The target is a thiamine phosphate synthase/TenI domain-containing protein from Bacteroidota.

Target sequence: MIIVISNPTQIKGEYSIIHQLFEQGLESFHIYKPDFSSDQIAEFKQQISAKYHSRIMLHEEYFKFHSLKELENCKEKYDYAFLSPVFDSISKAGYKSQLNLKEVSNVLKNKKDKIIALGGIDEDKINTIKAIGFSGIALLGAIWKSDNPVKKFKQIKEKWLKSELVH

Starting minibinder: MSEIEREVEELRREFKELARRFREAKKSGDVEAMEELLEEMEELQERLEKALVKSKDNDKAFQKLIDLIIQVAEVKEKIKEELEKLQ

Co-folded model of the target and the binder:
Amino acid sequence: MIIVISNPTQIKGEYSIIHQLFEQGLESFHIYKPDFSSDQIAEFKQQISAKYHSRIMLHEEYFKFHSLKELENCKEKYDYAFLSPVFDSISKAGYKSQLNLKEVSNVLKNKKDKIIALGGIDEDKINTIKAIGFSGIALLGAIWKSDNPVKKFKQIKEKWLKSELVH
Amino acid sequence: MSEIEREVEELRREFKELARRFREAKKSGDVEAMEELLEEMEELQERLEKALVKSKDNDKAFQKLIDLIIQVAEVKEKIKEELEKLQ
């Protein structure tokens, strides 16, 4: 399953890009606009064709785990949840993911819940993410920082669907 | 040492050699060499990913392969950045 999360701030042309992503088979779009009011969120959603509205979600309504401890200790039921950051390479500030990916793989082998990889996801990581055992990926910077977001999405989707690496 | 552990060591040595060649190509501004290295890194990544599947029952090999794949991705990004500077 592939999810695209909105850029946290508004981007020129983002509604057109979102429409094209849905036309290319995007399964779910998550609105993440932390500075928007409820009215602004509603207005954002109304810019997107009503036929896609059942696949538009509020990102804040989903569980987001930042450690295996949080993931294993969660008592709530959910359709899917996020584990982040999976891949944060050295940034300008030297930030790194604190997840041990072999330990993540061991935990995910025994979990029936759908866990979505978030953080530093790009085309080069798709086969590794599948081999670890994630049920899906969430894309943010890979899409919105790309010169051609729709083309980038299609490339990642193709690689995700063609990957036969199993946990 | 197991077969997969020997393969991981071979792949690690190949990565170190490609990284060394990148440092040299960067110093000389050799665009053609950097383009070749990017292709070789992509091929190495594919081999690492196949080895990752074979390593699922060997925790040590699995973790080393994950670490190598991350390092390859980081170097590929640096090569792309240098190529953009030299347009």

Every structure and binding effect described here is computed, not measured.

Step 1. The starting design cannot be placed reliably on the target, so its Lys50, in helix 2, has no known partner. Does K50R weaken or strengthen the modelled grip?

Prediction: Neither, the grip is essentially unchanged. Placement stays uncertain after this exchange of positive side chains, and the starting design remains the current lead.

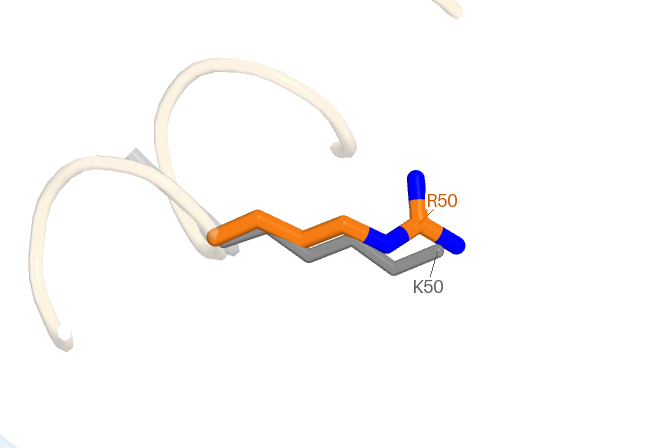
K50R, with no target residue near enough to draw; close-ups show old side chains in gray, new ones in orange and target residues in blue. In every panel, a dashed line is a polar contact in that particular model; the description keeps to bonds found in a majority of the models.

Step 2. Binder Gln63, in helix 3, likewise has no assignable contacts. Is Q63A a predicted improvement over the current lead?

Prediction: Yes, an improvement, and Q63A is kept. The binder now settles on the target, with Ala63 grazing target Lys102. Removing a long polar side chain may let the helix approach more closely.

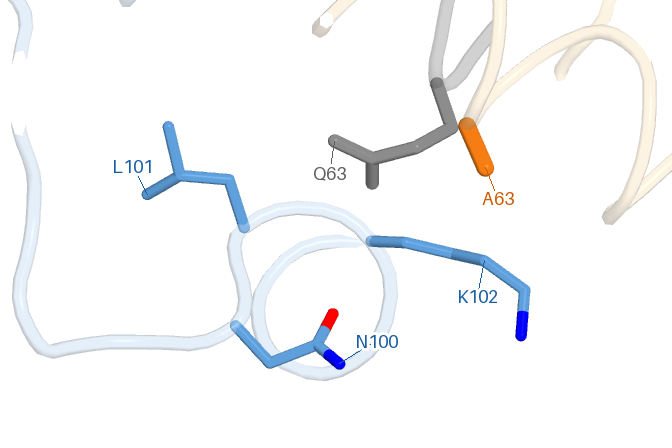
Q63A with target Asn100, Leu101 and Lys102.

Step 3. Binder Ala73, in helix 3, rests against target Tyr95. How would the current lead fare with A73I?

Prediction: Likely better, so A73I is carried forward. Ile73 lies against target Lys125, and binder Ile66 gains target Ile132, while the binder's Gln45 and Ile69 leave target Tyr95 and its Glu77 leaves target Ala93. The larger hydrophobic side chain may suit the hydrocarbon stem of the lysine, favoring a seat on the target's helices.

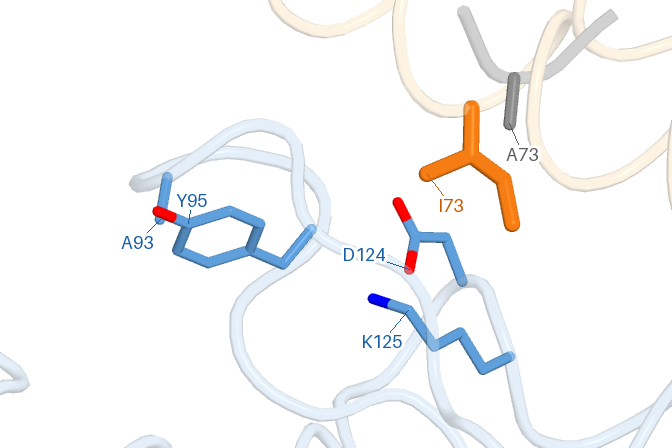
A73I with target Ala93, Tyr95, Asp124 and Lys125.

Step 4. Binder Ile69, in helix 3, sits against target Thr128. Is the I69M variant expected to bind less or more avidly than the current lead?

Prediction: Less avidly, and Ile69 stays. Methionine still meets Thr128, but the binder shifts. It gains contacts with target Leu101 and Ala131 and loses the hydrogen bonds from its Glu49 to target Thr128 and its Lys56 to target Lys102. Compact, branched isoleucine may brace this spot better than a flexible chain.

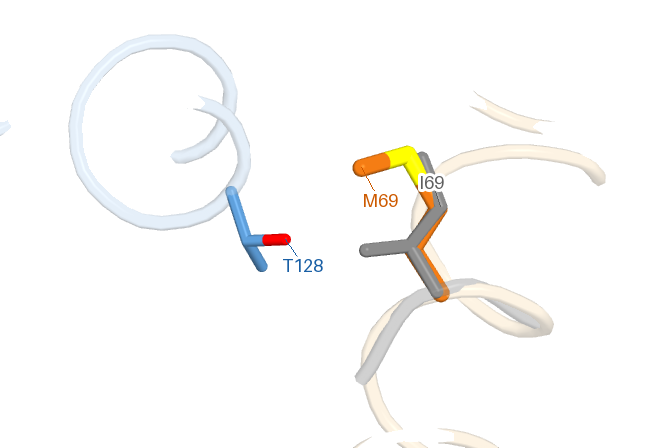
I69M with target Thr128, the old binder laid onto the new pose.

Step 5. Binder Lys56, in a loop, makes a backbone hydrogen bond to target Lys102, and binder Ile73 leans on target Lys125. What is the computed consequence of K56W+I73K?

Prediction: Greatly reduced binding, and the pair is dropped. The model can no longer settle on an arrangement. Lys73 would bring a positive charge up to another lysine, and tryptophan adds bulk to the loop, but their effects cannot be separated.

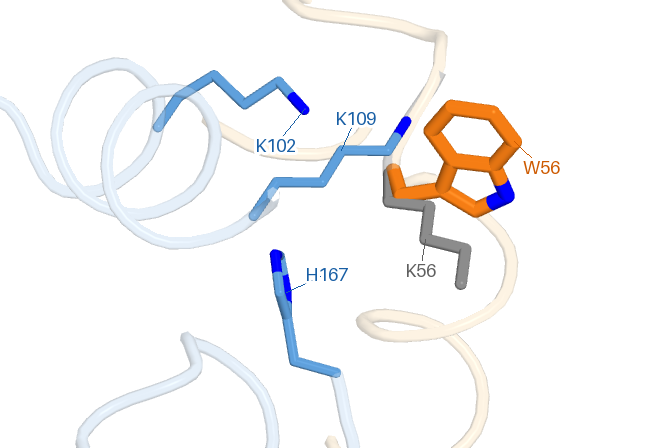
K56W with target Lys102, Lys109 and His167, the variant laid onto the earlier design's pose.

Step 6. Binder Glu49, in helix 2, touches target Asn127 and hydrogen-bonds to both it and Thr128. Does E49A weaken or strengthen the modelled grip?

Prediction: It weakens it, so the current lead stands. Ala49 still touches Asn127 but cannot make the side-chain hydrogen bonds. Binder Glu46 picks up a hydrogen bond to Asn127 and a salt bridge with target Lys159, and binder Glu74 reaches target Ile90, apparently without making up the loss.

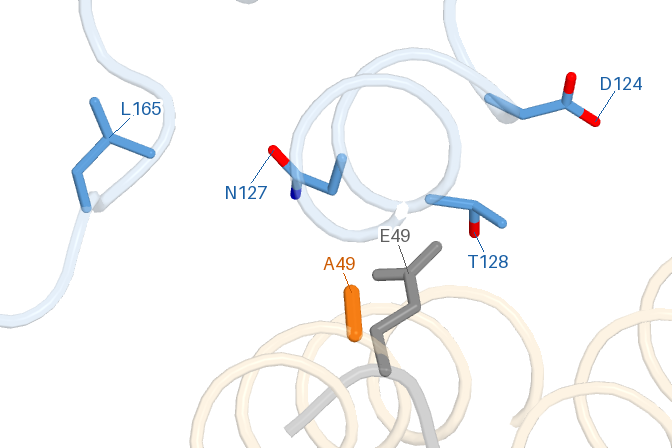
E49A with target Asp124, Asn127, Thr128 and Leu165.

Step 7. Binder Gln45, in helix 2, hydrogen-bonds to the backbone of target Asp124, while binder Lys80, in helix 3, has no lasting partner. Is Q45D+K80R a predicted improvement?

Prediction: No, it is a long way backward, and neither mutation is kept. The binder's placement becomes unreliable. Aspartate is shorter than glutamine and would put negative charge near Asp124, a plausible cause, though this pair alone cannot establish it.

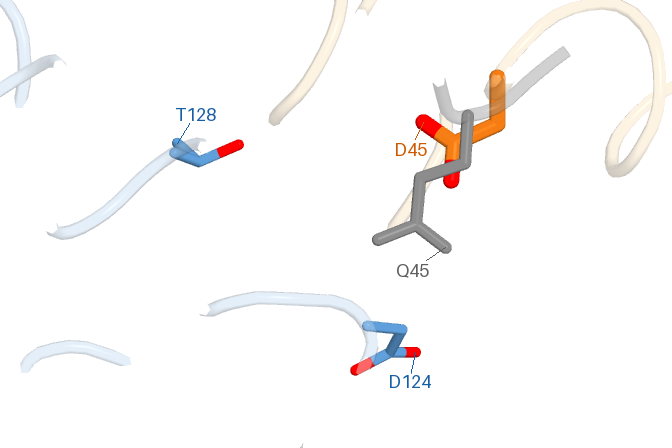
Q45D with target Asp124 and Thr128.

Step 8. Binder Glu49 still bonds to target Asn127 and Thr128, and binder Lys80 is still unengaged. How would the current lead fare with E49A+K80R?

Prediction: Likely worse, and it stays as it is. Arg80 forms a salt bridge with target Asp124, and binder Glu46 again takes up target Asn127 and Lys159. The outcome resembles E49A alone, suggesting that the extra bridge does not repay the lost hydrogen bonds.

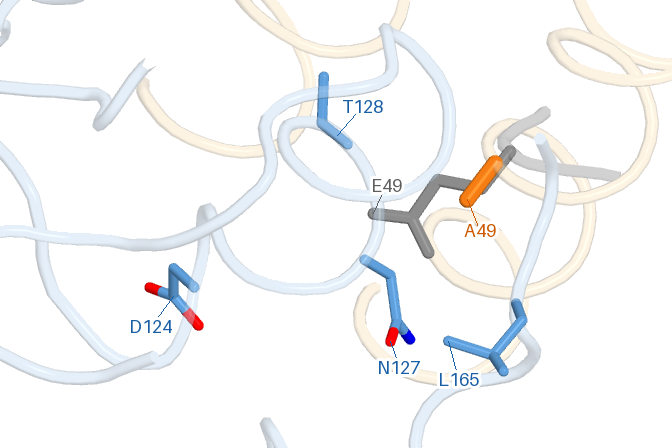
E49A with target Asp124, Asn127, Thr128 and Leu165.

Step 9. Binder Glu42, in helix 2, makes no consistent contact, Glu49 holds target Asn127 and Thr128, and Ile66, in helix 3, nestles against target Leu101 and Ile132. Is E42D+E49A+I66L expected to bind less or more avidly?

Prediction: More avidly, and all three mutations enter the current lead. Asp42 stays free, Ala49 touches Asn127, and Leu66 adds target Lys102 to its hydrophobic partners. The binder shifts, its Ile73 gaining target Phe87 and its Glu46 engaging Asn127 and Lys159, while its Lys56 and Asp57 release target Lys102 and Lys109. Since E49A alone was unfavorable, leucine's different shape may be what helps, but no variant isolates it.

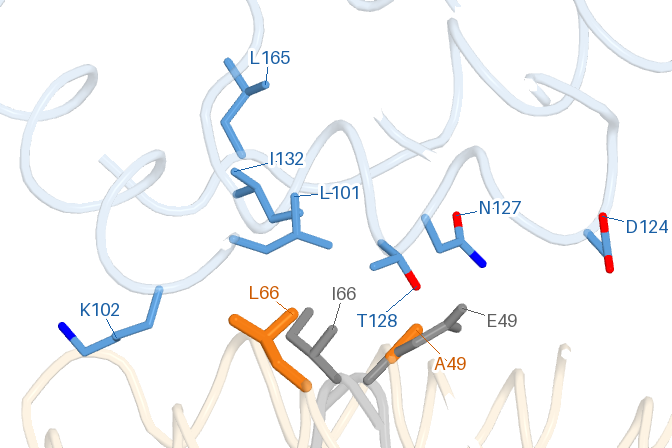
I66L and E49A with target Leu101, Lys102, Asp124, Asn127, Thr128, Ile132 and Leu165.

Step 10. Binder Ile69 continues to rest on target Thr128. What is the computed consequence of I69F?

Prediction: Greatly reduced binding, so isoleucine is retained. The ring reaches target Phe87 and Lys125 as well as Thr128, but binder Glu46 and Ala49 lose target Asn127. Binder Gln45 trades its bond to the backbone of target Asp124 for another to the same residue. The ring may wedge helix 2 out of place, costing more than its added contacts provide.

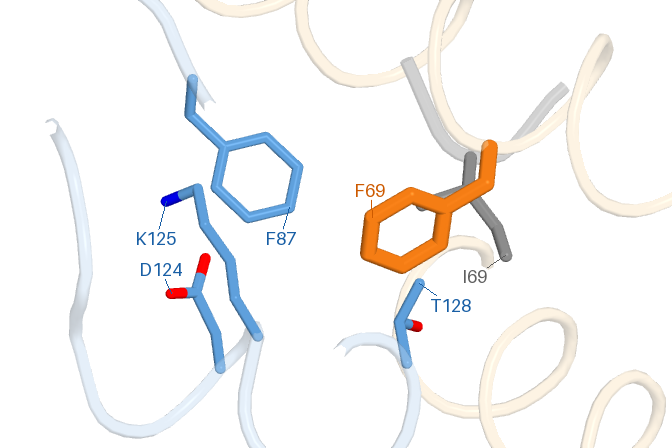
I69F with target Phe87, Asp124, Lys125 and Thr128.

Step 11. Binder Ile69 has the same partner as in step 4, target Thr128, but its neighbors have changed. Does I69M now weaken or strengthen the modelled grip?

Prediction: It weakens it sharply and is discarded. Met69 keeps Thr128, yet the binder moves, and its Phe62 and Leu66 come away from target Lys102. Position 69 seems to set how the whole helix sits, making shape as important as hydrophobicity.

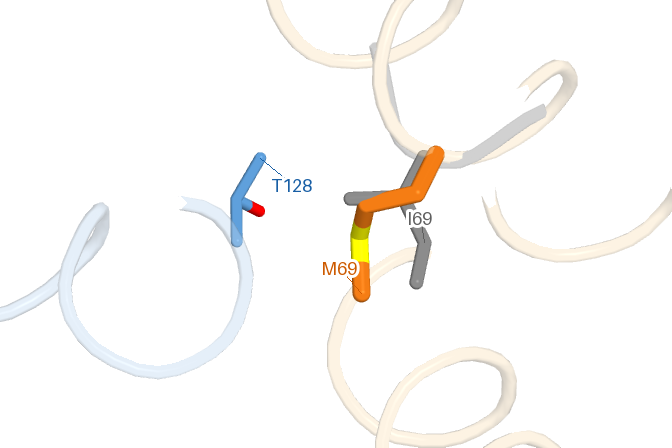
I69M with target Thr128, the old binder laid onto the new pose.

Step 12. Binder Glu40, in helix 2, has no regular contact with the target, while Phe62, in helix 3, covers target Lys102 and Ser105. Is E40R+F62M a predicted improvement?

Prediction: Yes, an improvement, and both mutations are adopted. Arg40 is also unengaged, and Met62 keeps only Lys102. The contacts do not explain the gain. Methionine may fit more easily along the lysine, or the charge reversal may act indirectly.

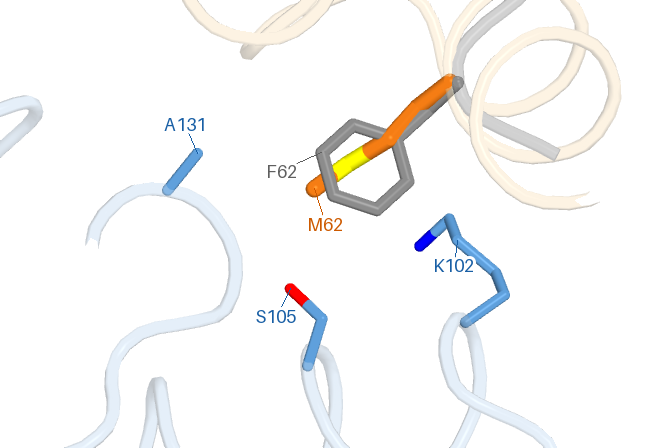
F62M with target Lys102, Ser105 and Ala131.

Step 13. Binder Glu46 bonds to target Asn127 and pairs with Lys159. Binder Leu52, also in helix 2, meets target Thr128 and Ala131, and binder Ile70, in helix 3, meets target Phe87 and Leu101. How would the current lead fare with E46R+L52F+I70V?

Prediction: Likely far worse, and none is kept. No dependable arrangement emerges. Arginine could repel Lys159, phenylalanine could crowd the helix, and valine could leave a gap, so the blame cannot be assigned.

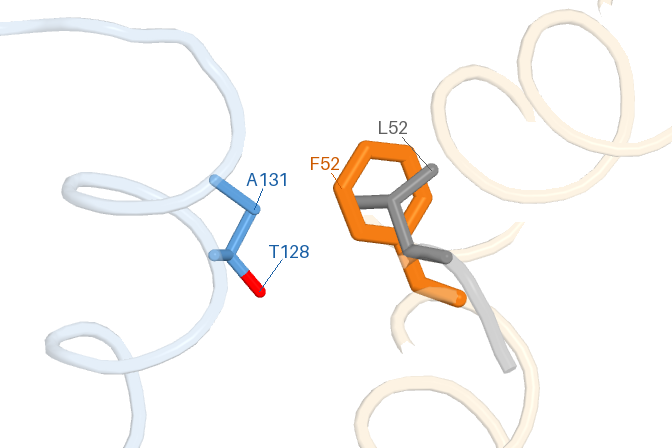
L52F with target Thr128 and Ala131.

Step 14. Binder Lys50 and Lys80 lack stable partners, and binder Ile69 lies on target Thr128. Is K50R+I69M+K80R expected to bind less or more avidly?

Prediction: Much less avidly, leaving the current lead in place. Arg50 stays free, Met69 touches Thr128, and Arg80 bridges to target Asp124. These contacts do not reveal the problem, but methionine is the likeliest cause given steps 4 and 11.

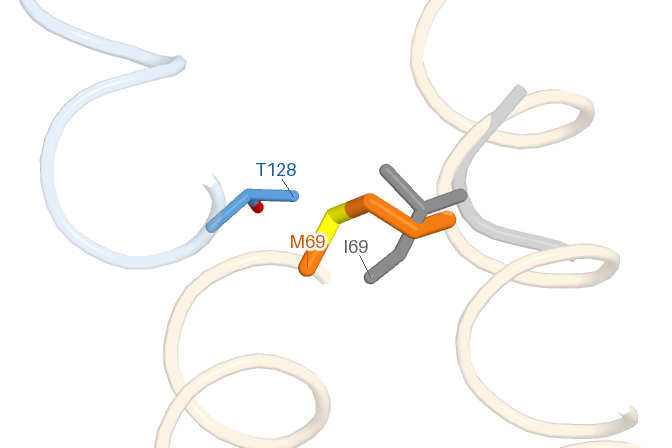
I69M with target Thr128.

Step 15. Binder Gln45 lies against target Asp124 and hydrogen-bonds to its backbone. What is the computed consequence of Q45D by itself?

Prediction: Greatly reduced binding, so glutamine stays. Asp45 only brushes Asp124, and the binder shifts, its Glu46 losing target Asn127 and Lys159 and its Leu52 losing target Thr128. New contacts arise, including a salt bridge from binder Lys80 to Asp124, but do not compensate. Aspartate probably fails because it cannot donate the hydrogen bond and faces a like charge, which would also fit step 7.

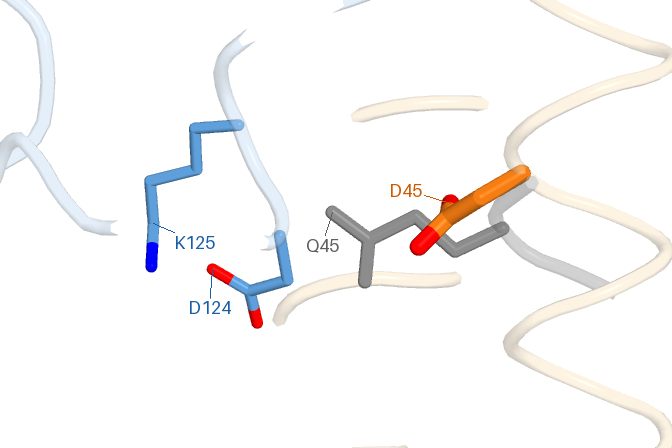
Q45D with target Asp124 and Lys125.

The best design overall comes from step 12 and carries E40R+E42D+E49A+F62M+Q63A+I66L+A73I. It is predicted to bind far better than the starting design, with a confidently modelled interface.

Final minibinder: MSEIEREVEELRREFKELARRFREAKKSGDVEAMEELLERMDELQERLAKALVKSKDNDKAMAKLLDLIIQVIEVKEKIKEELEKLQ

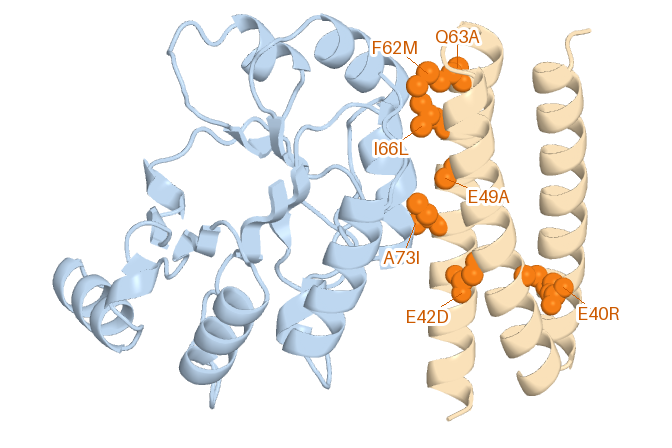
The final complex, with the target in pale blue, the binder in pale orange and side chains that differ from the start as orange spheres.

Against this target, the predictions favor a largely aliphatic face on binder helix 3. It has small Ala63 and flexible Met62 beside target Lys102, Leu66 on target Leu101, Lys102 and Ile132, and isoleucines at 69, 70 and 73 covering target Thr128, Phe87, Leu101 and Lys125. Helix 2 extends this surface with Leu52 on target Thr128 and Ala131 and Val53 on target Val166. Single mutations support Ala63, Ile69 and Ile73 most directly.

Around that face, the predictions favor matched polar groups: a neutral hydrogen-bond donor, Gln45, for the backbone of target Asp124, acidic Glu46 for target Asn127 and Lys159, and salt bridges from binder Asp59 to target Lys102 and binder Lys76 to target Asp124. Alanine at binder position 49 is favored only in the company of Asp42 and Leu66.

The clearest things to avoid are methionine or phenylalanine at binder position 69 and aspartate at 45. Positive charge at 46 or 73, bulky rings at 52 or 56 and valine at 70 are suspect, but appear only in combinations. Extra contacts, such as a salt bridge from Arg80, do not by themselves bring better predicted binding.